The starting design is a 123-residue nanobody modelled against an R13L1/DRL21-like leucine-rich repeat protein from Phtheirospermum japonicum, possibly a single domain of it. All structures and binding outcomes here are computational estimates, and none has been measured.

Target sequence: MEHWDSLPDQLQHLTSLQELWLSDFGIEALPEWFGNLSSLNILQLIRFKKLRHLPSKQAMQRLSKLTRLHIVECPLLLLNDELPQIVDSEWPKISHIPTVYVDHHRISSDCY

Starting nanobody: QVQLQESGGGLVQPGGSLRLSCAASGDTSGIGIMGWYRQAPGHQRELVAVKIDGEEGKYTESVKGRFTISRDNARKMVYLQMNSLKPEDTAVYYCNALGLGTINRVVNPKEYWGQGTQVTVSS

The two are predicted to dock like this:
């Protein structure tokens, strides 16, 4: 299992990127420049064991083409160890996204 | 599995020019971004320029108008033309590449670094 202290900053320049699949990063917060990835359709975050903070709601709303978000094994974003529910502080940042999966369970705004 | 080798550094007078080259070898088919960073003694490594294929180069503010990044995909090369050099440009310049996999889909990007080439600007 790789230990990654940061995301490569060069990613912020990929404004035509459609799919981003990231795993095994040890960062505590996603950078605000995620909102620059305006063509992004699919984002997957796997095993971000230390991740507490998604980008701001404003940054996430700039991802106007984002239709699918997968969050897998990111325990510090979850309400508790057993439920596929995002903590209250972070859910508003992603509640507008049409399809959100948390640990293989589809989550929708109707469930909140 | 990507190796980057810089060349073209050296000693130059203020106002002079240098052209840095970076050759990429190995499995380069997935390299989507190449660029240059620099590090002066006692300072953090900083971005200088990045080049995404088919797009204009992007530059840190202190080098805009003086530096030009370009890429030759056929030869797997990236270049940094440095004009109007100043003493504050003195640093080790590092070639950098980001492996992206396929064109529109990035799966765990891999970062590659060259060994660096010294640029010294002094009278």
């Amino acid at each position: 299992m790789e230990h990654w202290d940061s995301l490569p900053d060069q990613l912020q320049h990929l404004t035509s990127l459609q799919e981003l699949w990231l795993s095994d990063f040890g960062i505590e917060a996603l950078p605000e420049w995620f909102g620059n990835l305006s063509s992004l359709n699919i984002l997957q975050l796997i095993r971000f064991k230390k991740l507490r903070h998604l980008p701001s709601k404003q940054a996430m709303q700039r991802l106007s083409k984002l239709t699918r978000l997968h969050i897998v094994e990111c325990p510090l974003l979850l309400l508790n160890d057993e439920l596929p529910q995002i903590v209250d502080s972070e859910w508003p940042k992603i509640s507008h996204i049409p399809t959100v999966y948390v640990d293989h369970h589809r989550i929708s705004s109707d469930c909140y | 599995q990507v190796q980057l080798q810089e060349s073209g550094g050296g000693l130059v007078q203020p106002g002079g020019s240098l052209r840095l080259s970076c050759a990429a070898s190995g499995d380069t088919s997935g390299i989507g971004i190449m660029g240059w960073y620099r590090q002066a003694p006692g300072h953090q490594r900083e971005l200088v320029a990045v080049k995404i294929d088919g797009e204009e180069g992007k530059y840190t503010e202190s080098v805009k108008g003086r530096f030009t990044i370009s890429r030759d995909n056929a030869r797997k090369m990236v270049y940094l033309q440095m004009n109007s050099l100043k003493p504050e440009d003195t640093a080790v310049y590092y070639c950098n590449a980001l492996g992206l996999g396929t064109i529109n889909r990035v799966v765990n990007p891999k970062e590659y670094w060259g060994q660096g080439t010294q640029v010294t600007v002094s009278s």

Residues are numbered sequentially along each chain, without an antibody scheme. The nanobody's CDR3 runs along a target strand, with Asn104, Val106 and Asn108 making backbone hydrogen bonds to the target between Gln18 and Ser23. Beside this, binder residues from all three CDRs meet a short target helix bearing Gln10, Leu11 and His13, and the adjoining Leu14. Each variant mutates the baseline, the best design up to that point.

## Variant 1: Val50 to Pro

Val50 in CDR2 rests against target His13. With proline, the modelled interaction is about unchanged, and the baseline stays. Pro50 keeps that contact, though others fade, including binder Lys58 with His13. A compact nonpolar ring seems an adequate substitute for valine.

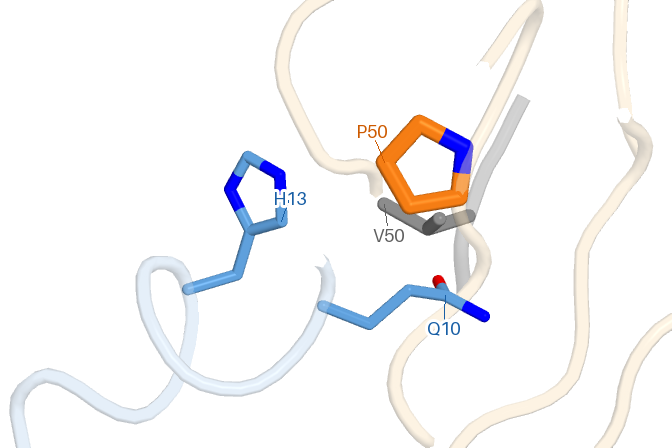
Val50 to Pro near target Gln10 and His13, with the old side chain gray, the new one orange and target residues blue. In every panel, a dashed line is a polar contact in that particular model; the discussion ignores those that don't recur across predictions.

## Variant 2: Val106 to Pro, Pro109 to Gly

In CDR3, Val106 touches target Leu17 and Leu20 and pairs its backbone with Glu19 and Trp21, while Pro109 meets Leu11 and Leu22. The result is a large predicted loss, with no reliable placement of the nanobody. Proline lacks the amide hydrogen used in strand pairing, and glycine offers no side chain, so either could be responsible.

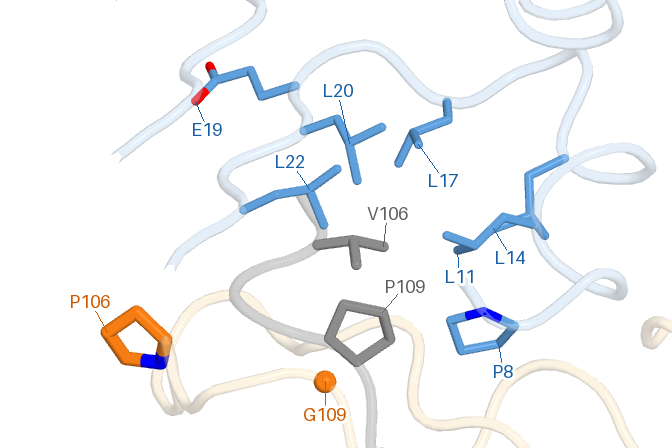
Val106 to Pro and Pro109 to Gly, overlaid on the baseline pose, near target Leu11, Leu17, Glu19, Leu20 and Leu22.

## Variant 3: Ile103 to Leu

Ile103 in CDR3 has no consistent contact with the target. Leucine comes out ahead in the prediction and enters the baseline. It grazes target Leu14 and Leu17, so its shape may better suit this hydrophobic patch, although such light contact is a thin explanation.

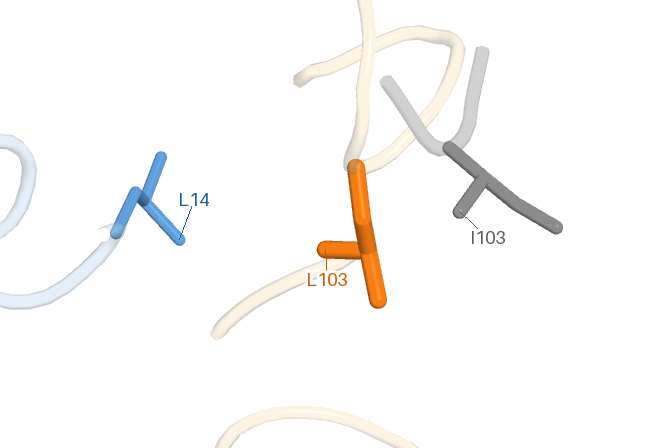
Ile103 to Leu beside target Leu14.

## Variant 4: Asn104 to Trp, Pro109 to Ile

Asn104 bonds through its backbone to target Gln18 and Glu19, and Pro109 lies against Leu11 and Leu22. The modelled interaction gets stronger, and both mutations are kept. Trp104 preserves the backbone bonds, while Ile109 touches target Trp4 and Leu11. Binder Leu47 reaches target Asp9 and Gln10, but binder Asn108 loses its backbone bonds. Better hydrophobic packing may contribute, though the credit cannot be divided.

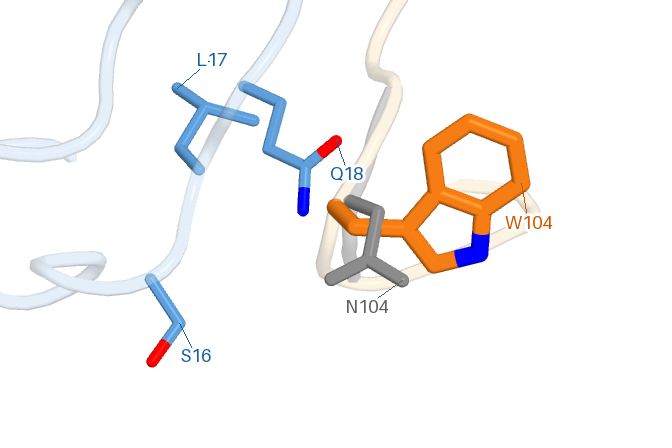
Asn104 to Trp near target Ser16, Leu17 and Gln18.

## Variant 5: Lys58 to Arg, Val107 to Thr

Lys58 in CDR2 leans on target His13, and Val107 in CDR3 on Trp21. This pair falls far behind in the prediction and is discarded. Both contacts survive, and Arg58 even adds a hydrogen bond to His13, but binder Leu47 and Leu98 lose touch with Gln10. A bulkier cation or a hydroxyl beside the target's indole could be the cost.

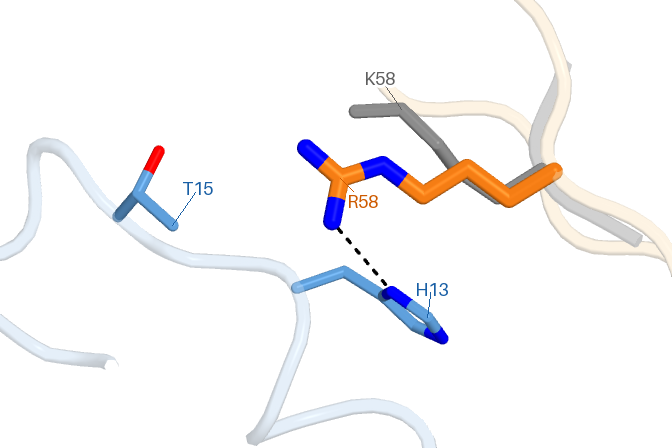
Lys58 to Arg near target His13 and Thr15.

## Variant 6: Ile33 to Glu

Ile33 in CDR1 sits against target Gln10 and Leu14. Glutamate makes the modelled interaction much weaker, leaving no dependable pose. Burying a charge against leucine is probably too costly.

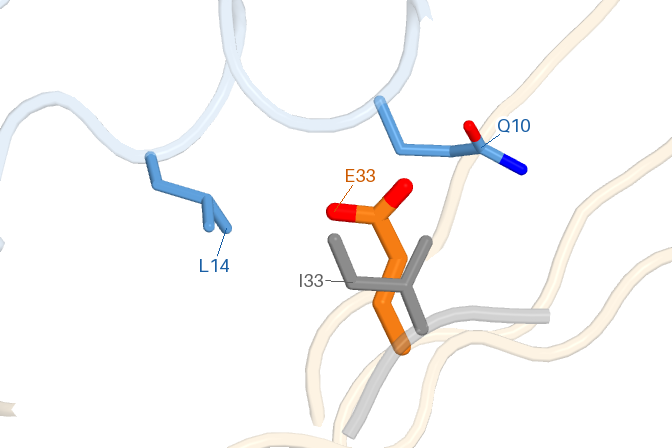
Ile33 to Glu near target Gln10 and Leu14.

## Variant 7: Glu111 to Gln

In the baseline, Glu111 of CDR3 touches target Trp4. The prediction is essentially level, so glutamate stays. Gln111 keeps that contact and hydrogen-bonds to Gln10, suggesting that the negative charge is dispensable.

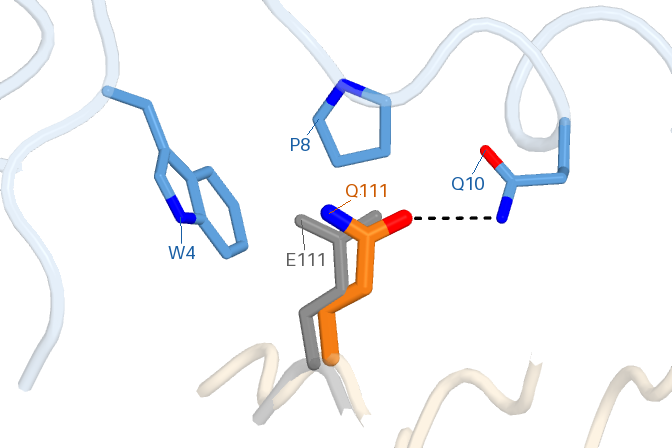
Glu111 to Gln near target Trp4, Pro8 and Gln10.

## Variant 8: Val50 to Glu

Val50 still contacts target His13. A large predicted loss follows its replacement, and the complex cannot be placed with confidence. Since proline was tolerated, the site seems to suit compact nonpolar residues better than a longer, charged one.

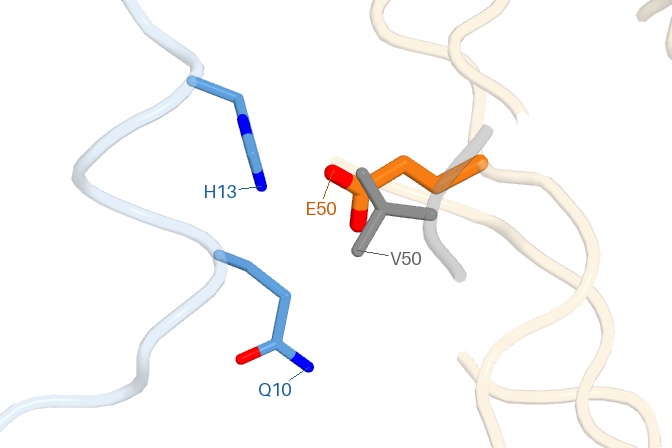
Val50 to Glu near target Gln10 and His13.

## Variant 9: Trp104 to Arg

Trp104 pairs its backbone with target Gln18 and Glu19. Arginine comes out behind in the prediction and is dropped. The same bonds remain, so the contacts do not explain the difference. Tryptophan may help shape CDR3 or shield those bonds from water.

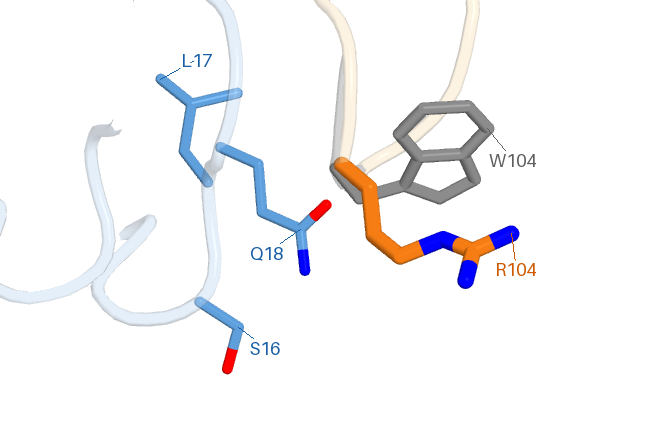
Trp104 to Arg near target Ser16, Leu17 and Gln18.

## Variant 10: Lys58 to Arg, Trp104 to Gly

Lys58 touches target His13, and Trp104 is bonded to Gln18 and Glu19. The modelled interaction weakens sharply. Arg58 still meets His13, but Gly104 holds only Gln18, and binder Leu47 leaves the target. Glycine may loosen the strand pairing, although arginine could share the blame.

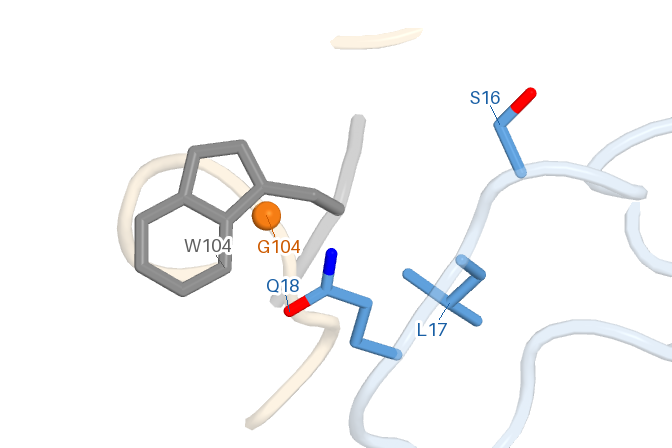
Trp104 to Gly near target Ser16, Leu17 and Gln18.

## Variant 11: Thr102 to Asn

Thr102 in CDR3 makes no lasting target contact. Asparagine brings a predicted gain and is carried forward. It makes no lasting contact either, so the cause is unclear; asparagine often suits turns and might favor the bound shape of the loop.

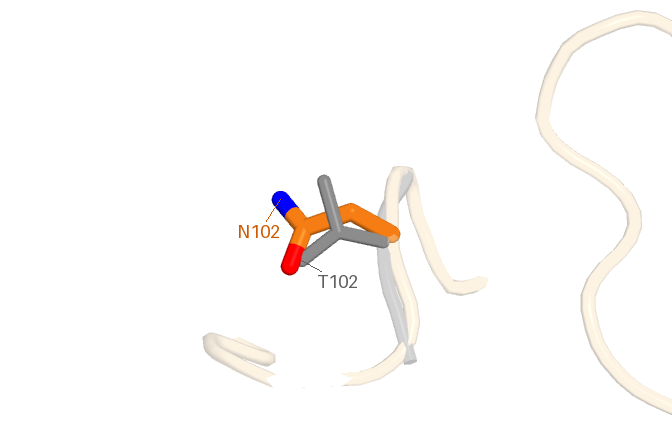
Thr102 to Asn, with no target residue close enough to be drawn.

## Variant 12: Trp104 to Asn, Ile109 to Pro

These mutations restore the starting residues where Trp104 bonds to target Gln18 and Glu19 and Ile109 touches Leu11. The modelled interaction gets weaker, and the baseline stands. Those contacts persist, and binder Asn108 regains its bonds to target Trp21 and Ser23, while binder Glu111 leaves Trp4. The larger hydrophobic pair apparently matters more than the recovered hydrogen bonds.

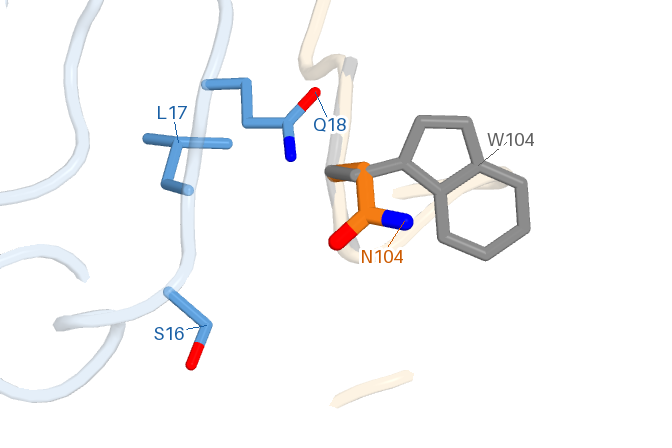
Trp104 to Asn near target Ser16, Leu17 and Gln18.

## Variant 13: Val50 to Ala, Glu55 to Arg

In CDR2, Val50 meets target His13, which Glu55 only brushes. The variant comes out far behind in the prediction. Ala50 merely skims Gln10, Arg55 finds no regular partner, and framework Tyr37 loses a hydrogen bond to target Asp9. Alanine may be too small to cover His13, but the charge reversal could also matter.

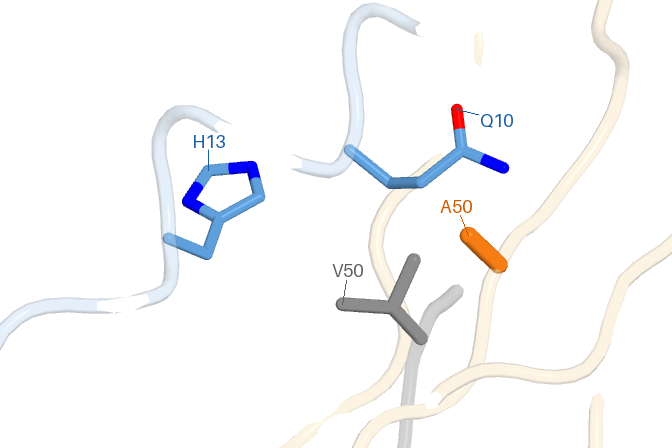
Val50 to Ala near target Gln10 and His13.

## Variant 14: Met34 to Val, Ile52 to Val

Met34 in CDR1 has no stable target contact, whereas Ile52 in CDR2 lies against target His13 and Leu14. Together the valines give a predicted gain, and both join the baseline. Val34 stays off the interface and Val52 keeps the same partners. Binder Glu111 trades its Trp4 contact for a hydrogen bond to Gln10, and binder Tyr37 lets go of Asp9. A closer fit at the helix or altered packing within the nanobody could be responsible.

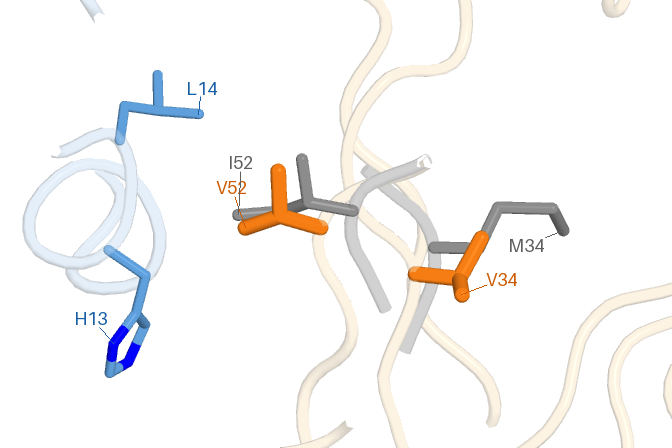
Ile52 to Val and Met34 to Val, with target His13 and Leu14.

## Variant 15: Ile33 to Pro

Ile33 spans target Gln10 and Leu14. With proline the predicted loss is large. Pro33 reaches only Leu14, binder Tyr37 and Val50 lose Gln10, and binder Val52 loses His13, despite some new contacts from CDR3. Taken with the glutamate result, this suggests a need for a sizeable hydrophobic side chain on an ordinary backbone.

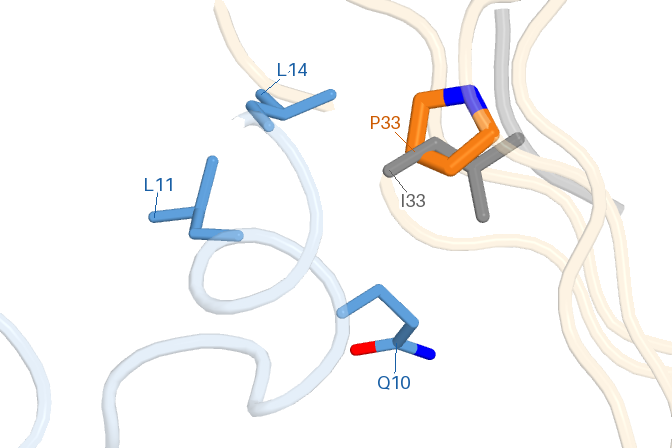
Ile33 to Pro near target Gln10, Leu11 and Leu14.

## Variant 16: Leu103 to Thr, Trp104 to Asn

Leu103 lightly touches target Leu14, Ser16 and Leu17, while Trp104 bonds to Gln18 and Glu19. The modelled interaction becomes much weaker. Thr103 rests on Leu14 and Asn104 keeps the backbone bonds, so the contacts give little explanation. Making both residues smaller and polar may leave the target's leucines less well covered.

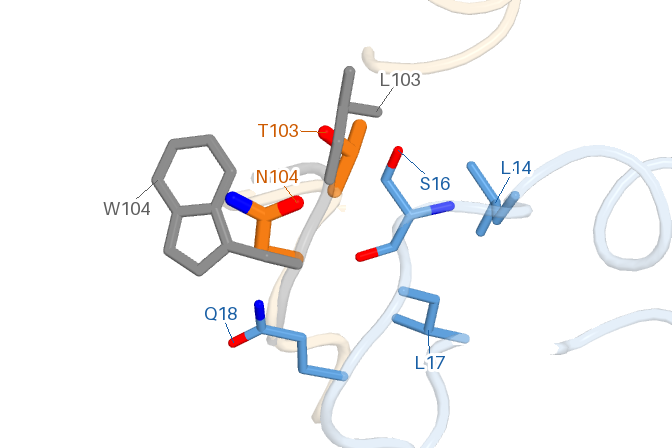
Leu103 to Thr and Trp104 to Asn near target Leu14, Ser16, Leu17 and Gln18.

## Variant 17: Trp104 to Gly, Arg105 to Leu

Next to Trp104 and its backbone bonds, Arg105 forms a salt bridge with target Glu19. The prediction puts this variant far behind. Leu105 touches Glu19 and Trp21 but cannot pair with the charge, Gly104 disengages, and binder Val106 loses its backbone bond to Glu19. The strand pairing seems to fray, through either mutation or both.

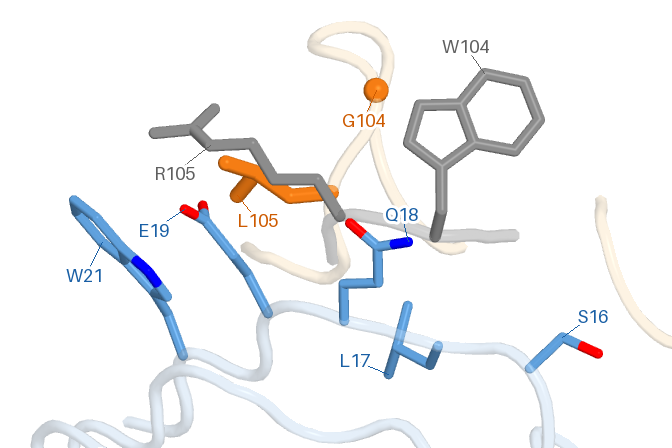
Trp104 to Gly and Arg105 to Leu near target Gln18, Glu19 and Trp21.

## Variant 18: Ile109 to Leu

Ile109 nestles against target Leu11. Its isomer produces a large predicted loss, even though Leu109 also reaches Trp4 and Pro8. The contacts do not account for this. Isoleucine and proline both restrict the backbone more than leucine does, which may matter here.

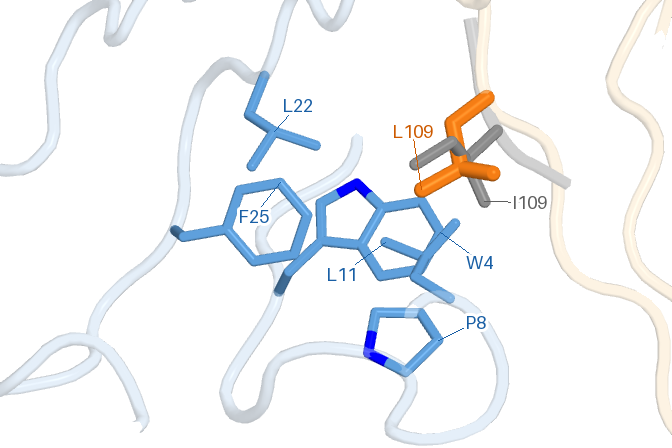
Ile109 to Leu near target Trp4, Pro8, Leu11 and Leu22.

## Variant 19: Val52 to Leu

Val52 contacts target His13 and Leu14. Leucine leaves the modelled interaction far weaker, and valine stays. Leu52 keeps both partners, and binder Tyr37 regains its bond to Asp9, so the reason is not evident. Valine and isoleucine both branch at the beta carbon, a shape this site may prefer.

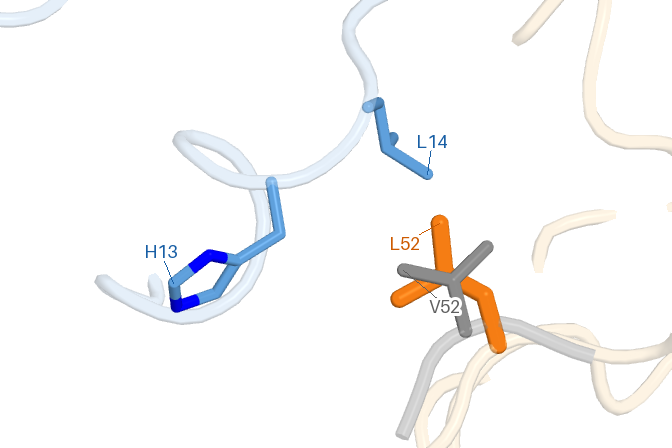
Val52 to Leu near target His13 and Leu14.

## What the target asks of a binder

The best design is variant 14, which carries Met34 to Val, Ile52 to Val, Thr102 to Asn, Ile103 to Leu, Asn104 to Trp and Pro109 to Ile. It comes out far ahead of the start in the prediction, with a confidently modelled interface.

Final nanobody: QVQLQESGGGLVQPGGSLRLSCAASGDTSGIGIVGWYRQAPGHQRELVAVKVDGEEGKYTESVKGRFTISRDNARKMVYLQMNSLKPEDTAVYYCNALGLGNLWRVVNIKEYWGQGTQVTVSS

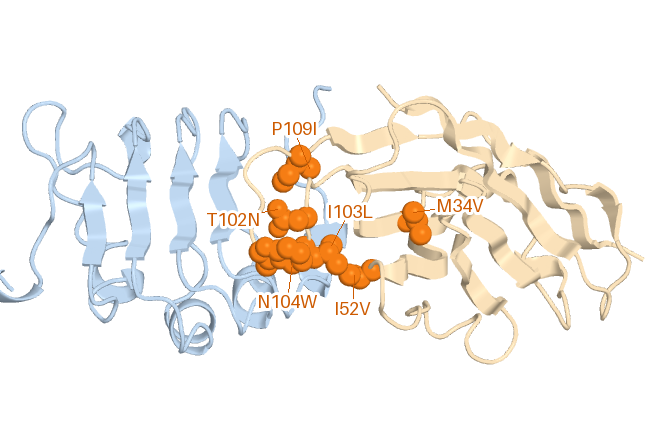
The final complex, with the target pale blue, the binder pale orange and side chains that differ from the start shown as orange spheres.

Around the target helix, the predictions favor closely fitted nonpolar side chains: binder Ile33 against Gln10 and Leu14, Val50 and Val52 against His13, and Ile109 against Leu11. Binder Leu98 and Leu100 extend this surface, while Tyr37, Asn96 and Glu111 hydrogen-bond to target Gln10; glutamine serves about equally at 111.

Along the target strand, they favor intact backbone pairing through binder Trp104 and Val106, with Arg105 opposite target Glu19 and Val107 against Trp21, though the last three were never mutated alone. Leu103 and Asn102 are also preferred despite making little or no contact.

The predictions argue against glutamate at binder positions 33 and 50, proline at 33, arginine at 104, and leucine at 52 or 109. Glycine at 104 or 109, proline at 106 and arginine at 58 are suspect, but appear only in paired mutations. Extra contacts alone are a poor guide, since side-chain shape and loop conformation seem to count for more in the modelled interaction.